# An antibody Fv against a DUF559 domain

The target is a DUF559 domain-containing protein from the Parcubacteria group.

Target sequence: MTDLYNKKEYTFIRRKLRKETPKGEQILWQKLRRKTLGCKFRRQYGIGKYVVDFYCQELRLAIEVDGITHEDKADYEKERNQFLKCKNIKVLHFRSEEIFYNLDNLVEGLYNLCEELKTKL

Starting Fv, numbered sequentially along each chain: VH: EVQLVQSGAEVKKPGASVKVSCKASGYTFTDYEMYWVRQAPGQGLEWIGEIEPESGETNFNEKFKSRATLTVDTSTSTAYLELSSLRSEDTAVYYCARDGEYDYWGQGTLVTVSS VL: DIQMTQSPSSLSASVGDRVTITCKASQNILDFLAWFQQKPGKAPKGLIYSADKLESGVPSRFSGSGSGTDFTLTISSLQPEDFATYYCQQQLSWPFTFGQGTKVEIK

Predicted complex (target, then binder):
């Protein structure tokens, strides 16, 4: 009884704290929106039956935060990666930790990549 | 010469709905989000929500989510805010604004809700 | 929601004075803070984005500083056209809340 109640309260407290901390996806979007990198990114963009976190159609560049980390992940990810590769879509993966602690360098790197990809058009 | 031109002032009774338009010109309408802010008389600014004009994706202040609808018509480069179940405290100036490298705002639309 | 608290709610100053307005967020917003100026009867105008970056066409007497939860807008030498109300806004997470405003009156 006590262990169950303690786990419940602990979970609730942790969930409340996480609700007050911005997600990596949300943080990165504020740096991608408004054509800040010189190209338009869209959120939650559908490509075939798959959805990517961010996508720039001009550059065929997709960005994923934390990736797919749930059930049936290995087979789903393999099919998804193969589909995107077949569509000539470059995919970048970032972890929320990387975004939160290294945002300036990450954004600078993204800017440089976007500029490089523009020259190959 | 980005311009956001809003529809004219409205007077409404409690329980009615209002639809404010915001016509954009001078830029590619689908390249930037459009957001809505209101300001009650003598009060500060209150963010209502935003819409991504190409996808139609919206994000709302939870306070308005059940009563507010944001739409766009990309063929006319026009954004719309519809607010239903109006109350007297909804009396305010409603602004559309485009986010981006330069900050552009409509002239505001006064909505008065009185019995 | 992230609460934004400005100080002071109003102030009076003379032309040429240095004016400082502060803004405090209820949680860490990194550098995702903007400052706006609003004159009576007019729509707001953006001054500062990303805490310390000047919007295009904004006079250099305006500057912003801070990160995390504590932010400051400074007008280094107040001009007659700076009579206005100033708002901060956090731009990290929806809803993008505003501070309550600071009215700057010229003596």
């Amino acid at each position: 009884m006590t262990d169950l109640y303690n786990k419940k309260e602990y979970t609730f407290i942790r969930r409340k704290l996480r609700k007050e901390t911005p997600k990596g996806e949300q943080i990165l979007w504020q740096k991608l929106r408004r054509k800040t990198l010189g190209c338009k990114f869209r959120r939650q963009y559908g490509i075939g039956k798959y959805v990517v976190d961010f996508y720039c159609q001009e550059l065929r560049l997709a960005i994923e935060v934390d990736g797919i980390t749930h059930e049936d992940k290995a087979d789903y990810e393999k099919e998804r990666n193969q589909f995107l590769k077949c569509k000539n879509i470059k995919v970048l993966h970032f972890r929320s930790e990387e975004i939160f602690y290294n945002l300036d360098n990450l954004v600078e790197g993204l800017y440089n990549l976007c500029e490089e990809l523009k020259t190959k058009l | 010469e980005v311009q956001l031109v809003q529809s004219g002032a409205e007077v409404k009774k409690p329980g009615a709905s209002v639809k404010v338009s915001c016509k954009a010109s001078g830029y590619t309408f689908t390249d930037y989000e459009m957001y809505w802010v209101r300001q009650a008389p003598g009060q500060g600014l209150e963010w209502i929500g935003e819409i991504e004009p190409e996808s139609g994706e919206t994000n709302f202040n939870e306070k308005f989510k059940s009563r507010a609808t944001l739409t766009v018509d990309t063929s006319t480069s026009t954004a719309y805010l519809e607010l239903s179940s109006l109350r007297s405290e909804d009396t305010a100036v409603y602004y559309c604004a485009r986010d981006g490298e330069y900050d552009y705002w409509g002239q505001g639309t006064l909505v008065t809700v009185s019995s | 929601d992230i609460q934004m608290t400005q100080s002071p709610s109003s102030l009076s100053a003379s032309v040429g004075d240095r004016v400082t307005i502060t803004c405090k967020a209820s949680q860490n917003i990194l550098d995702f803070l903007a400052w706006f100026q609003q004159k009576p009867g007019k729509a707001p105008k953006g001054l500062i984005y990303s805490a310390d970056k000047l919007e295009s066409g904004v006079p250099s007497r305006f500057s912003g500083s801070g990160s995390g939860t504590d932010f400051t807008l400074t007008i280094s030498s107040l001009q007659p056209e700076d009579f206005a109300t100033y708002y901060c806004q956090q731009q990290l997470s929806w809803p993008f809340t505003f501070g309550q405003g600071t009215k700057v009156e010229i003596k």

All structures and binding effects here are model predictions, not experimental findings.

## Heavy CDR3 and CDR1

What heavy G100Y does to predicted binding, relative to the starting design as baseline, is reduce it. Gly100 only grazes the target's Arg34, and with tyrosine the complex cannot be modelled confidently. The loop may lack room for a ring, or may need glycine's flexibility.

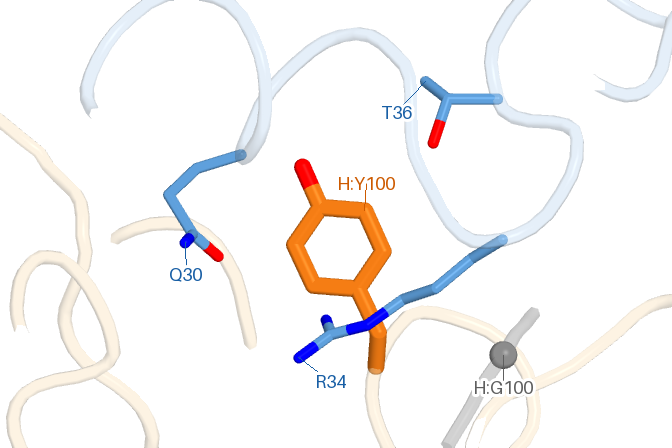
Heavy G100Y laid onto the baseline pose near target Gln30, Arg34 and Thr36, with the old side chain gray, the new one orange and target residues blue. These views use one predicted model apiece and draw its polar contacts as dashes; a bond that most other predictions lack is treated as absent in the text.

Heavy D31S with light F96T has an unfavorable predicted effect on binding. In the baseline, Asp31 rests against target Lys35 in a salt bridge, and Phe96 lies on target Gln30. The mutant gives up both a charge and a ring, and its pose is uncertain, so either could be responsible.

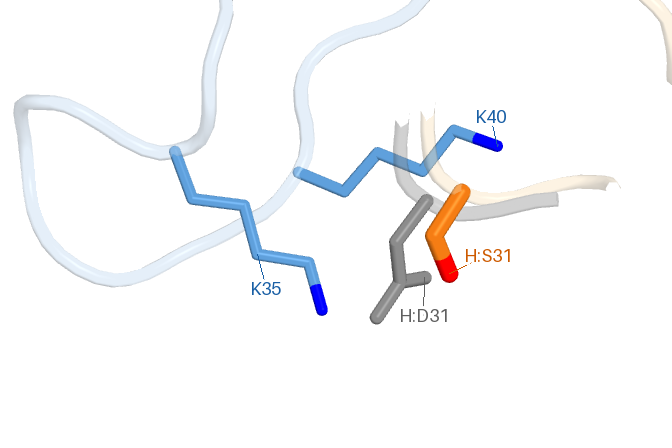
Heavy D31S with target Lys35 and Lys40.

## The light chain loops

With light L92T and S93A, the binder is expected to hold the target less firmly. Leu92 sits against the target's Pro22 and Ile27, while Ser93 merely brushes Gln26. No reliable pose emerges. I suspect that threonine covers the nonpolar patch poorly, but the pair does not isolate it.

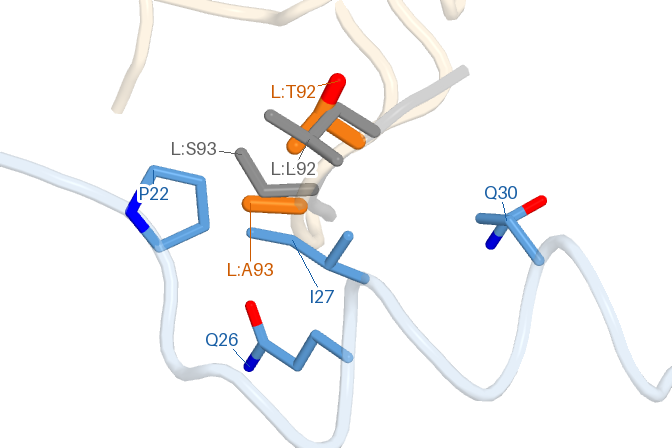
Light L92T and S93A with target Pro22, Gln26, Ile27 and Gln30.

Light N28P does essentially nothing to predicted binding. Asn28 hardly reaches target Pro22 and the proline makes no lasting contact, so this CDR1 position seems to contribute little.

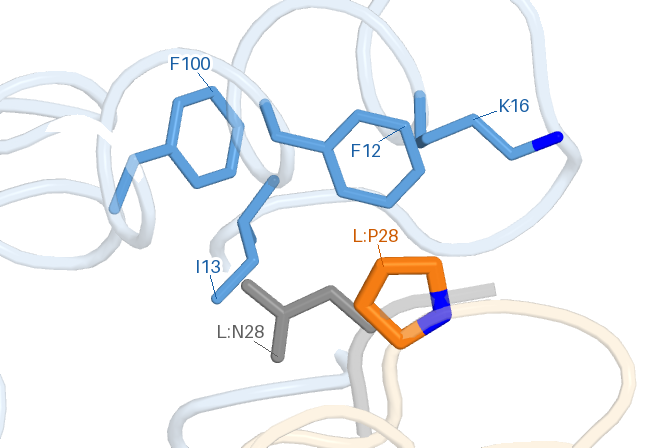
Light N28P with target Phe12, Ile13, Lys16 and Phe100.

For light F96Y, the computed effect on binding is unfavorable. Only a hydroxyl is added to the ring that lies on target Gln30, yet the pose becomes uncertain. The site may have neither space nor a hydrogen-bonding partner for it.

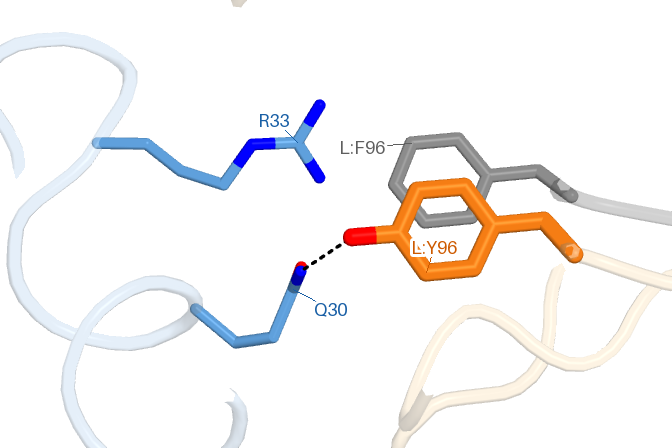
Light F96Y with target Gln30 and Arg33.

## Heavy CDR2 and CDR1 at the basic patch

With heavy E54S, the modelled grip on the target weakens. Glu54 lies along target Arg42 and pairs with its charge, which a short, neutral serine cannot do. The mutant has no dependable pose, but the missing acid is a plausible cause.

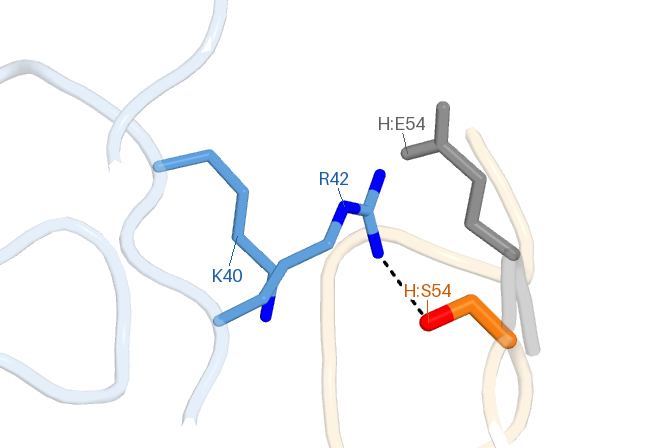
Heavy E54S with target Lys40 and Arg42.

What heavy E33M does to predicted binding is improve it greatly, and this mutant becomes the baseline. Glu33 forms a salt bridge with target Arg33, whereas methionine packs against that arginine. Heavy Glu50 and Asp99 already pair with it, so another acid may be worth less than a nonpolar surface beside its long side chain.

The surroundings adjust too. Heavy Glu54 gains a salt bridge to target Lys40, heavy Glu101 meets Thr36, and light Ser50 hydrogen-bonds to Lys31. Heavy Tyr32 and Asp99 stop packing on Arg34, as does Glu54 on Arg42.

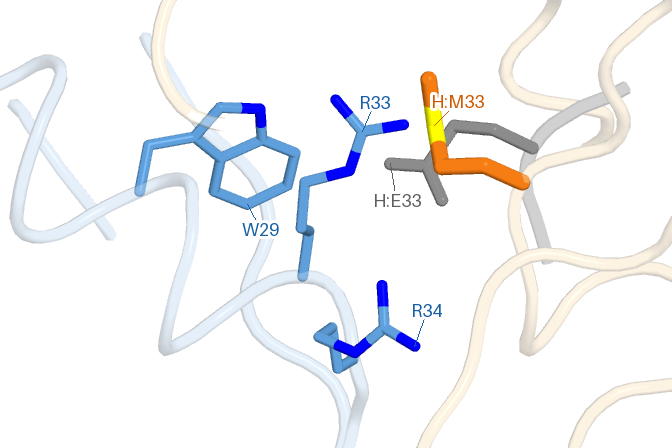
Heavy E33M with target Trp29, Arg33 and Arg34.

The predicted effect of heavy E50T on binding is strongly unfavorable. Glu50's salt bridge to target Arg33 disappears, and threonine finds no steady partner. Heavy Glu101 also leaves Thr36, and light Ser93 and Trp94 leave Gln26. The arginine apparently still needs this countercharge, which may help seat both chains.

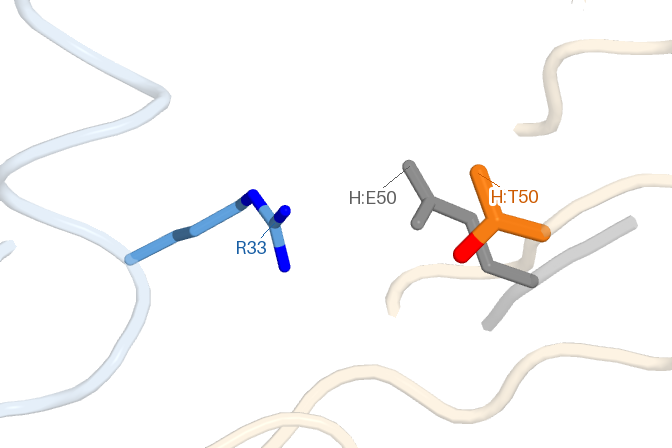
Heavy E50T with target Arg33.

## Around target Lys31 and Arg34

With light S50F, the binder is predicted to hold the target about as firmly, and serine stays. The CDR2 hydrogen bond to target Lys31 gives way to ring packing on Lys31 and Arg34, while heavy Glu101 loses Thr36. The gains and losses seem to cancel.

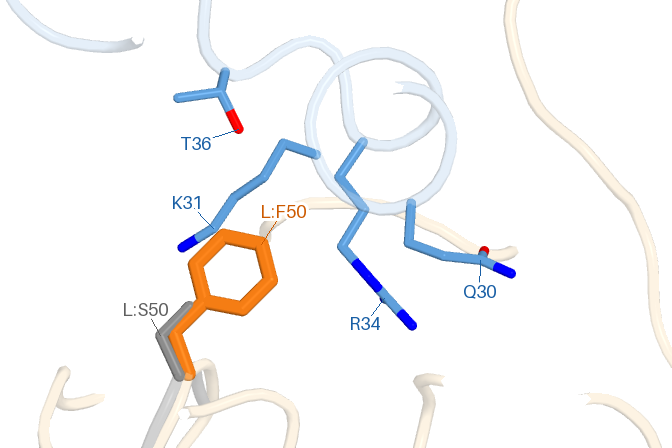
Light S50F with target Gln30, Lys31, Arg34 and Thr36.

Heavy D99R reduces predicted binding sharply. Asp99 in CDR3 pairs with the target's Arg33 and Arg34, so the substitution puts a positive charge where positive charges already converge. There is no trustworthy pose to inspect, but repulsion and added bulk are likely explanations.

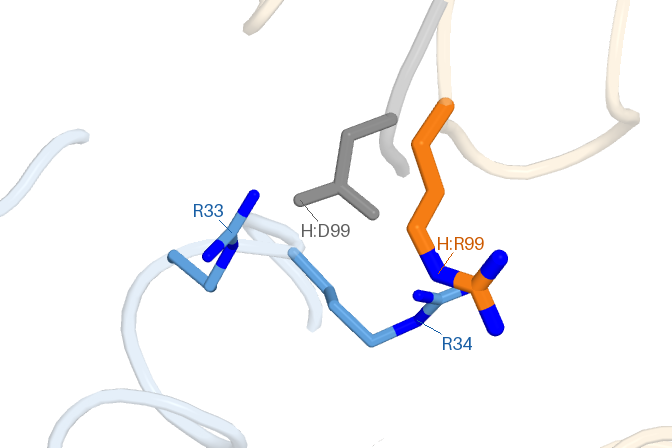
Heavy D99R laid onto the baseline pose beside target Arg33 and Arg34.

## Heavy CDR2 and the Arg33 site

Heavy E57D with light Y49F has a negligible computed effect on binding, and neither is kept. In this baseline Glu57 only skims target Arg43, and aspartate makes no stable contact. Light framework position 49 has no steady contact with either ring, so little is at stake.

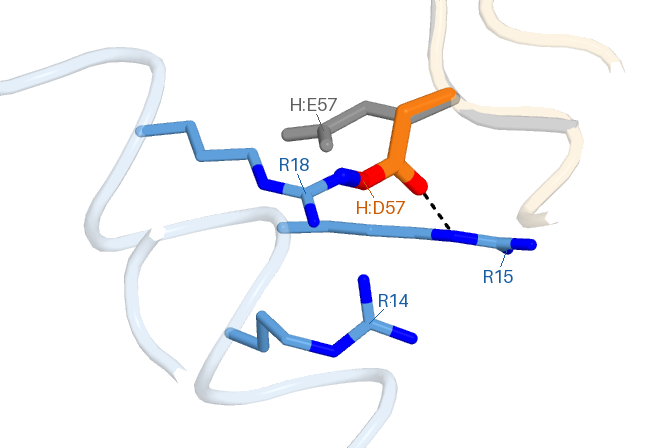
Heavy E57D, with the old binder laid onto the new pose, and target Arg14, Arg15 and Arg18.

With heavy M33F and E54D, the binder is expected to hold the target more firmly, and both enter the baseline. Phe33 keeps the packing on target Arg33 and extends it to Trp29. The shorter Asp54 retains the salt bridge to Arg42 but drops the one to Lys40.

Heavy Asp99 and light Gln91 now pack on target Arg34. Backbone hydrogen bonds from heavy Thr30 to Lys40 and heavy Gly100 to Arg34 go, along with heavy Glu101's contact with Thr36. A broad ring beside an arginine and a tryptophan is an appealing explanation, though neither substitution is tested alone.

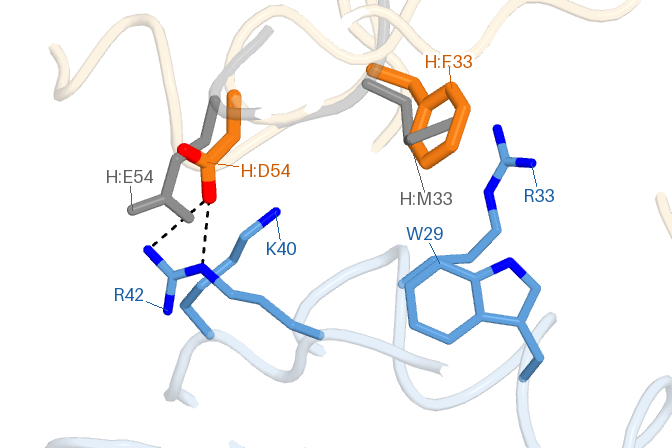
Heavy M33F and E54D with target Trp29, Arg33, Lys40 and Arg42.

Heavy E57Q with D99E does essentially nothing to predicted binding, so the baseline stands. Gln57 loses the salt bridge that Glu57 now makes with target Arg43. Glu99 reproduces aspartate's pairing with Arg33 and Arg34 and its packing on Arg34. That arginine also gains a hydrogen bond to the heavy Gly100 backbone and a salt bridge to heavy Asp103, while light Gln91 switches from packing against it to hydrogen bonding. Charge seems to matter more than length at 99, although the substitutions could offset each other.

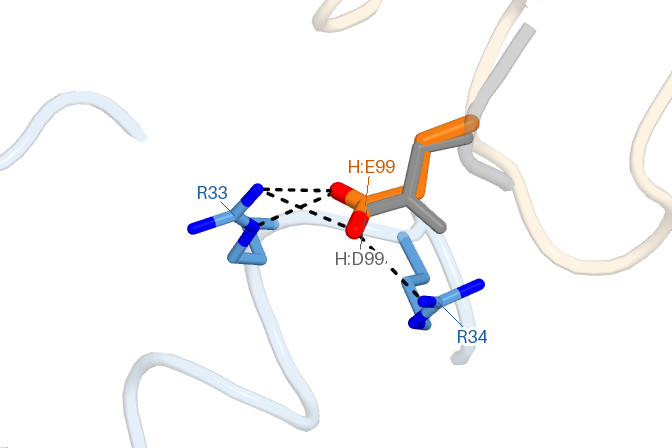
Heavy D99E with target Arg33 and Arg34.

For heavy F33P with light F96L, the predicted effect on binding is unfavorable. Pro33 still packs on target Arg33 but no longer on Trp29. Phe96 rests on Gln30 and Arg33, whereas leucine only grazes Gln30 and Arg34. New contacts, from heavy Asp31 to Lys35 and from heavy Glu52 and light Trp94 to Arg33, do not compensate. Lost aromatic surface probably matters, but I cannot divide the blame between the sites.

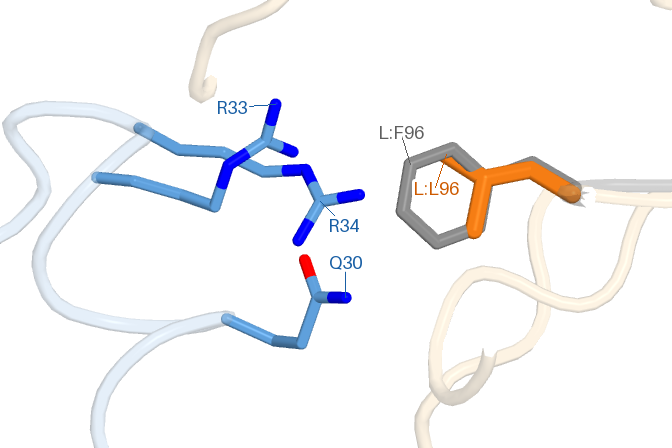
Light F96L with target Gln30, Arg33 and Arg34.

## The heavy CDR3 base and the Lys35 to Lys40 loop

With heavy D103V, the modelled grip on the target tightens, and valine joins the baseline. Neither residue makes a steady target contact, so the contacts do not explain the gain. An indirect effect on the shape of CDR3 is only a guess.

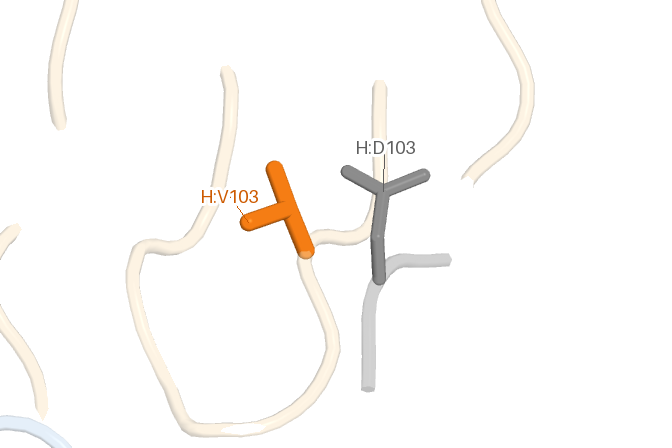
Heavy D103V, with no target residue close enough to be drawn.

What heavy D31Y does to predicted binding is reduce it. Asp31's salt bridge to target Lys35 is replaced by tyrosine packing on Cys39 and Lys40. Heavy Tyr32 leaves Lys35 to hydrogen-bond with Thr36, and heavy Glu101 takes over packing and pairing with the lysine. The original arrangement seems preferable, which also fits the earlier mutant containing D31S.

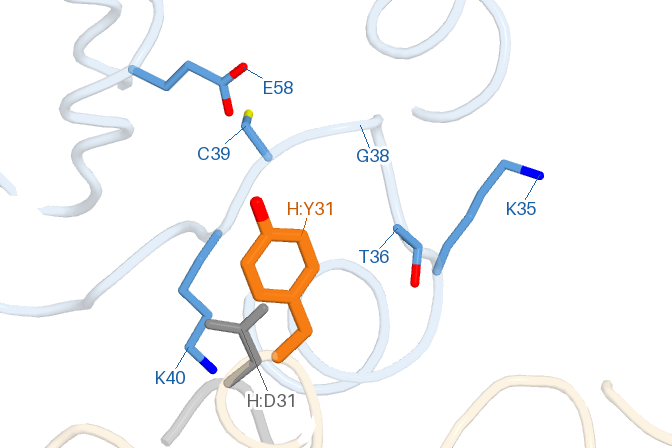
Heavy D31Y with target Lys35, Thr36, Cys39 and Lys40.

The computed effect of heavy E52L on binding is about null, and glutamate stays. Its salt bridge to target Lys40 gives way to a glancing leucine contact, suggesting that this ion pair contributes little.

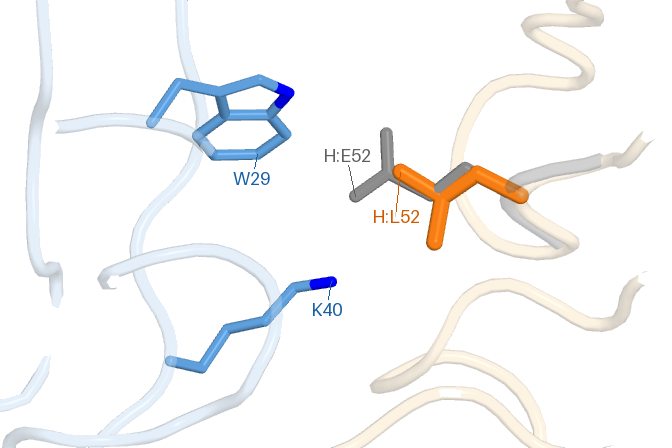
Heavy E52L with target Trp29 and Lys40.

## What this target wants

The best design carries heavy E33F, E54D and D103V. It is predicted to bind far better than the starting Fv, with a confidently modelled interface.

Final sequence: VH: EVQLVQSGAEVKKPGASVKVSCKASGYTFTDYFMYWVRQAPGQGLEWIGEIEPDSGETNFNEKFKSRATLTVDTSTSTAYLELSSLRSEDTAVYYCARDGEYVYWGQGTLVTVSS VL: DIQMTQSPSSLSASVGDRVTITCKASQNILDFLAWFQQKPGKAPKGLIYSADKLESGVPSRFSGSGSGTDFTLTISSLQPEDFATYYCQQQLSWPFTFGQGTKVEIK

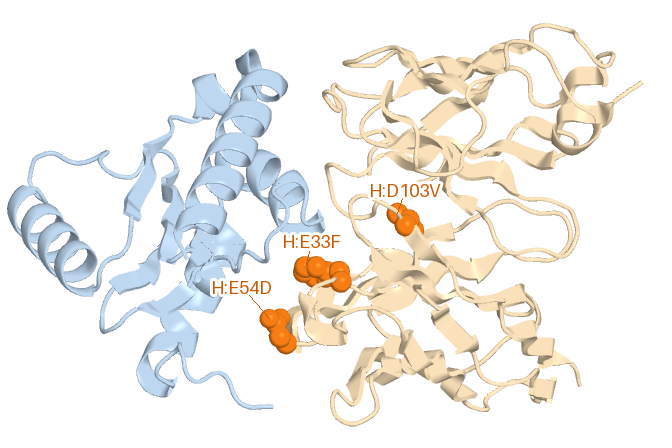
The final complex, with the target pale blue, the binder pale orange and side chains that differ from the start as orange spheres.

The predictions favor acids aimed at particular basic residues of the target: heavy Glu50 for Arg33, aspartate or perhaps glutamate at heavy 99 for Arg33 and Arg34, heavy Asp31 for Lys35, and an acid at heavy 54 for Arg42. Not every salt bridge counts equally, as heavy 52 and probably 57 tolerate neutral residues.

Among these charges, the models prefer nonpolar packing. Heavy 33 does better with methionine than glutamate, and the best design has phenylalanine there against target Trp29 and Arg33. Light Phe96 on Gln30 and Arg33 is worth keeping, as is probably light Leu92 on Ile27. Light Leu30, Phe32 and Trp94 also cover the target's helical surface, and light Asp31 pairs with Lys31, but these are untested. Valine is favored over aspartate at heavy 103 for reasons that remain unclear.

Above all, the predictions argue against a positive charge at heavy 99 and against losing the acid at heavy 50. They also disfavor serine at heavy 54 and tyrosine at heavy 31, heavy 100 or light 96.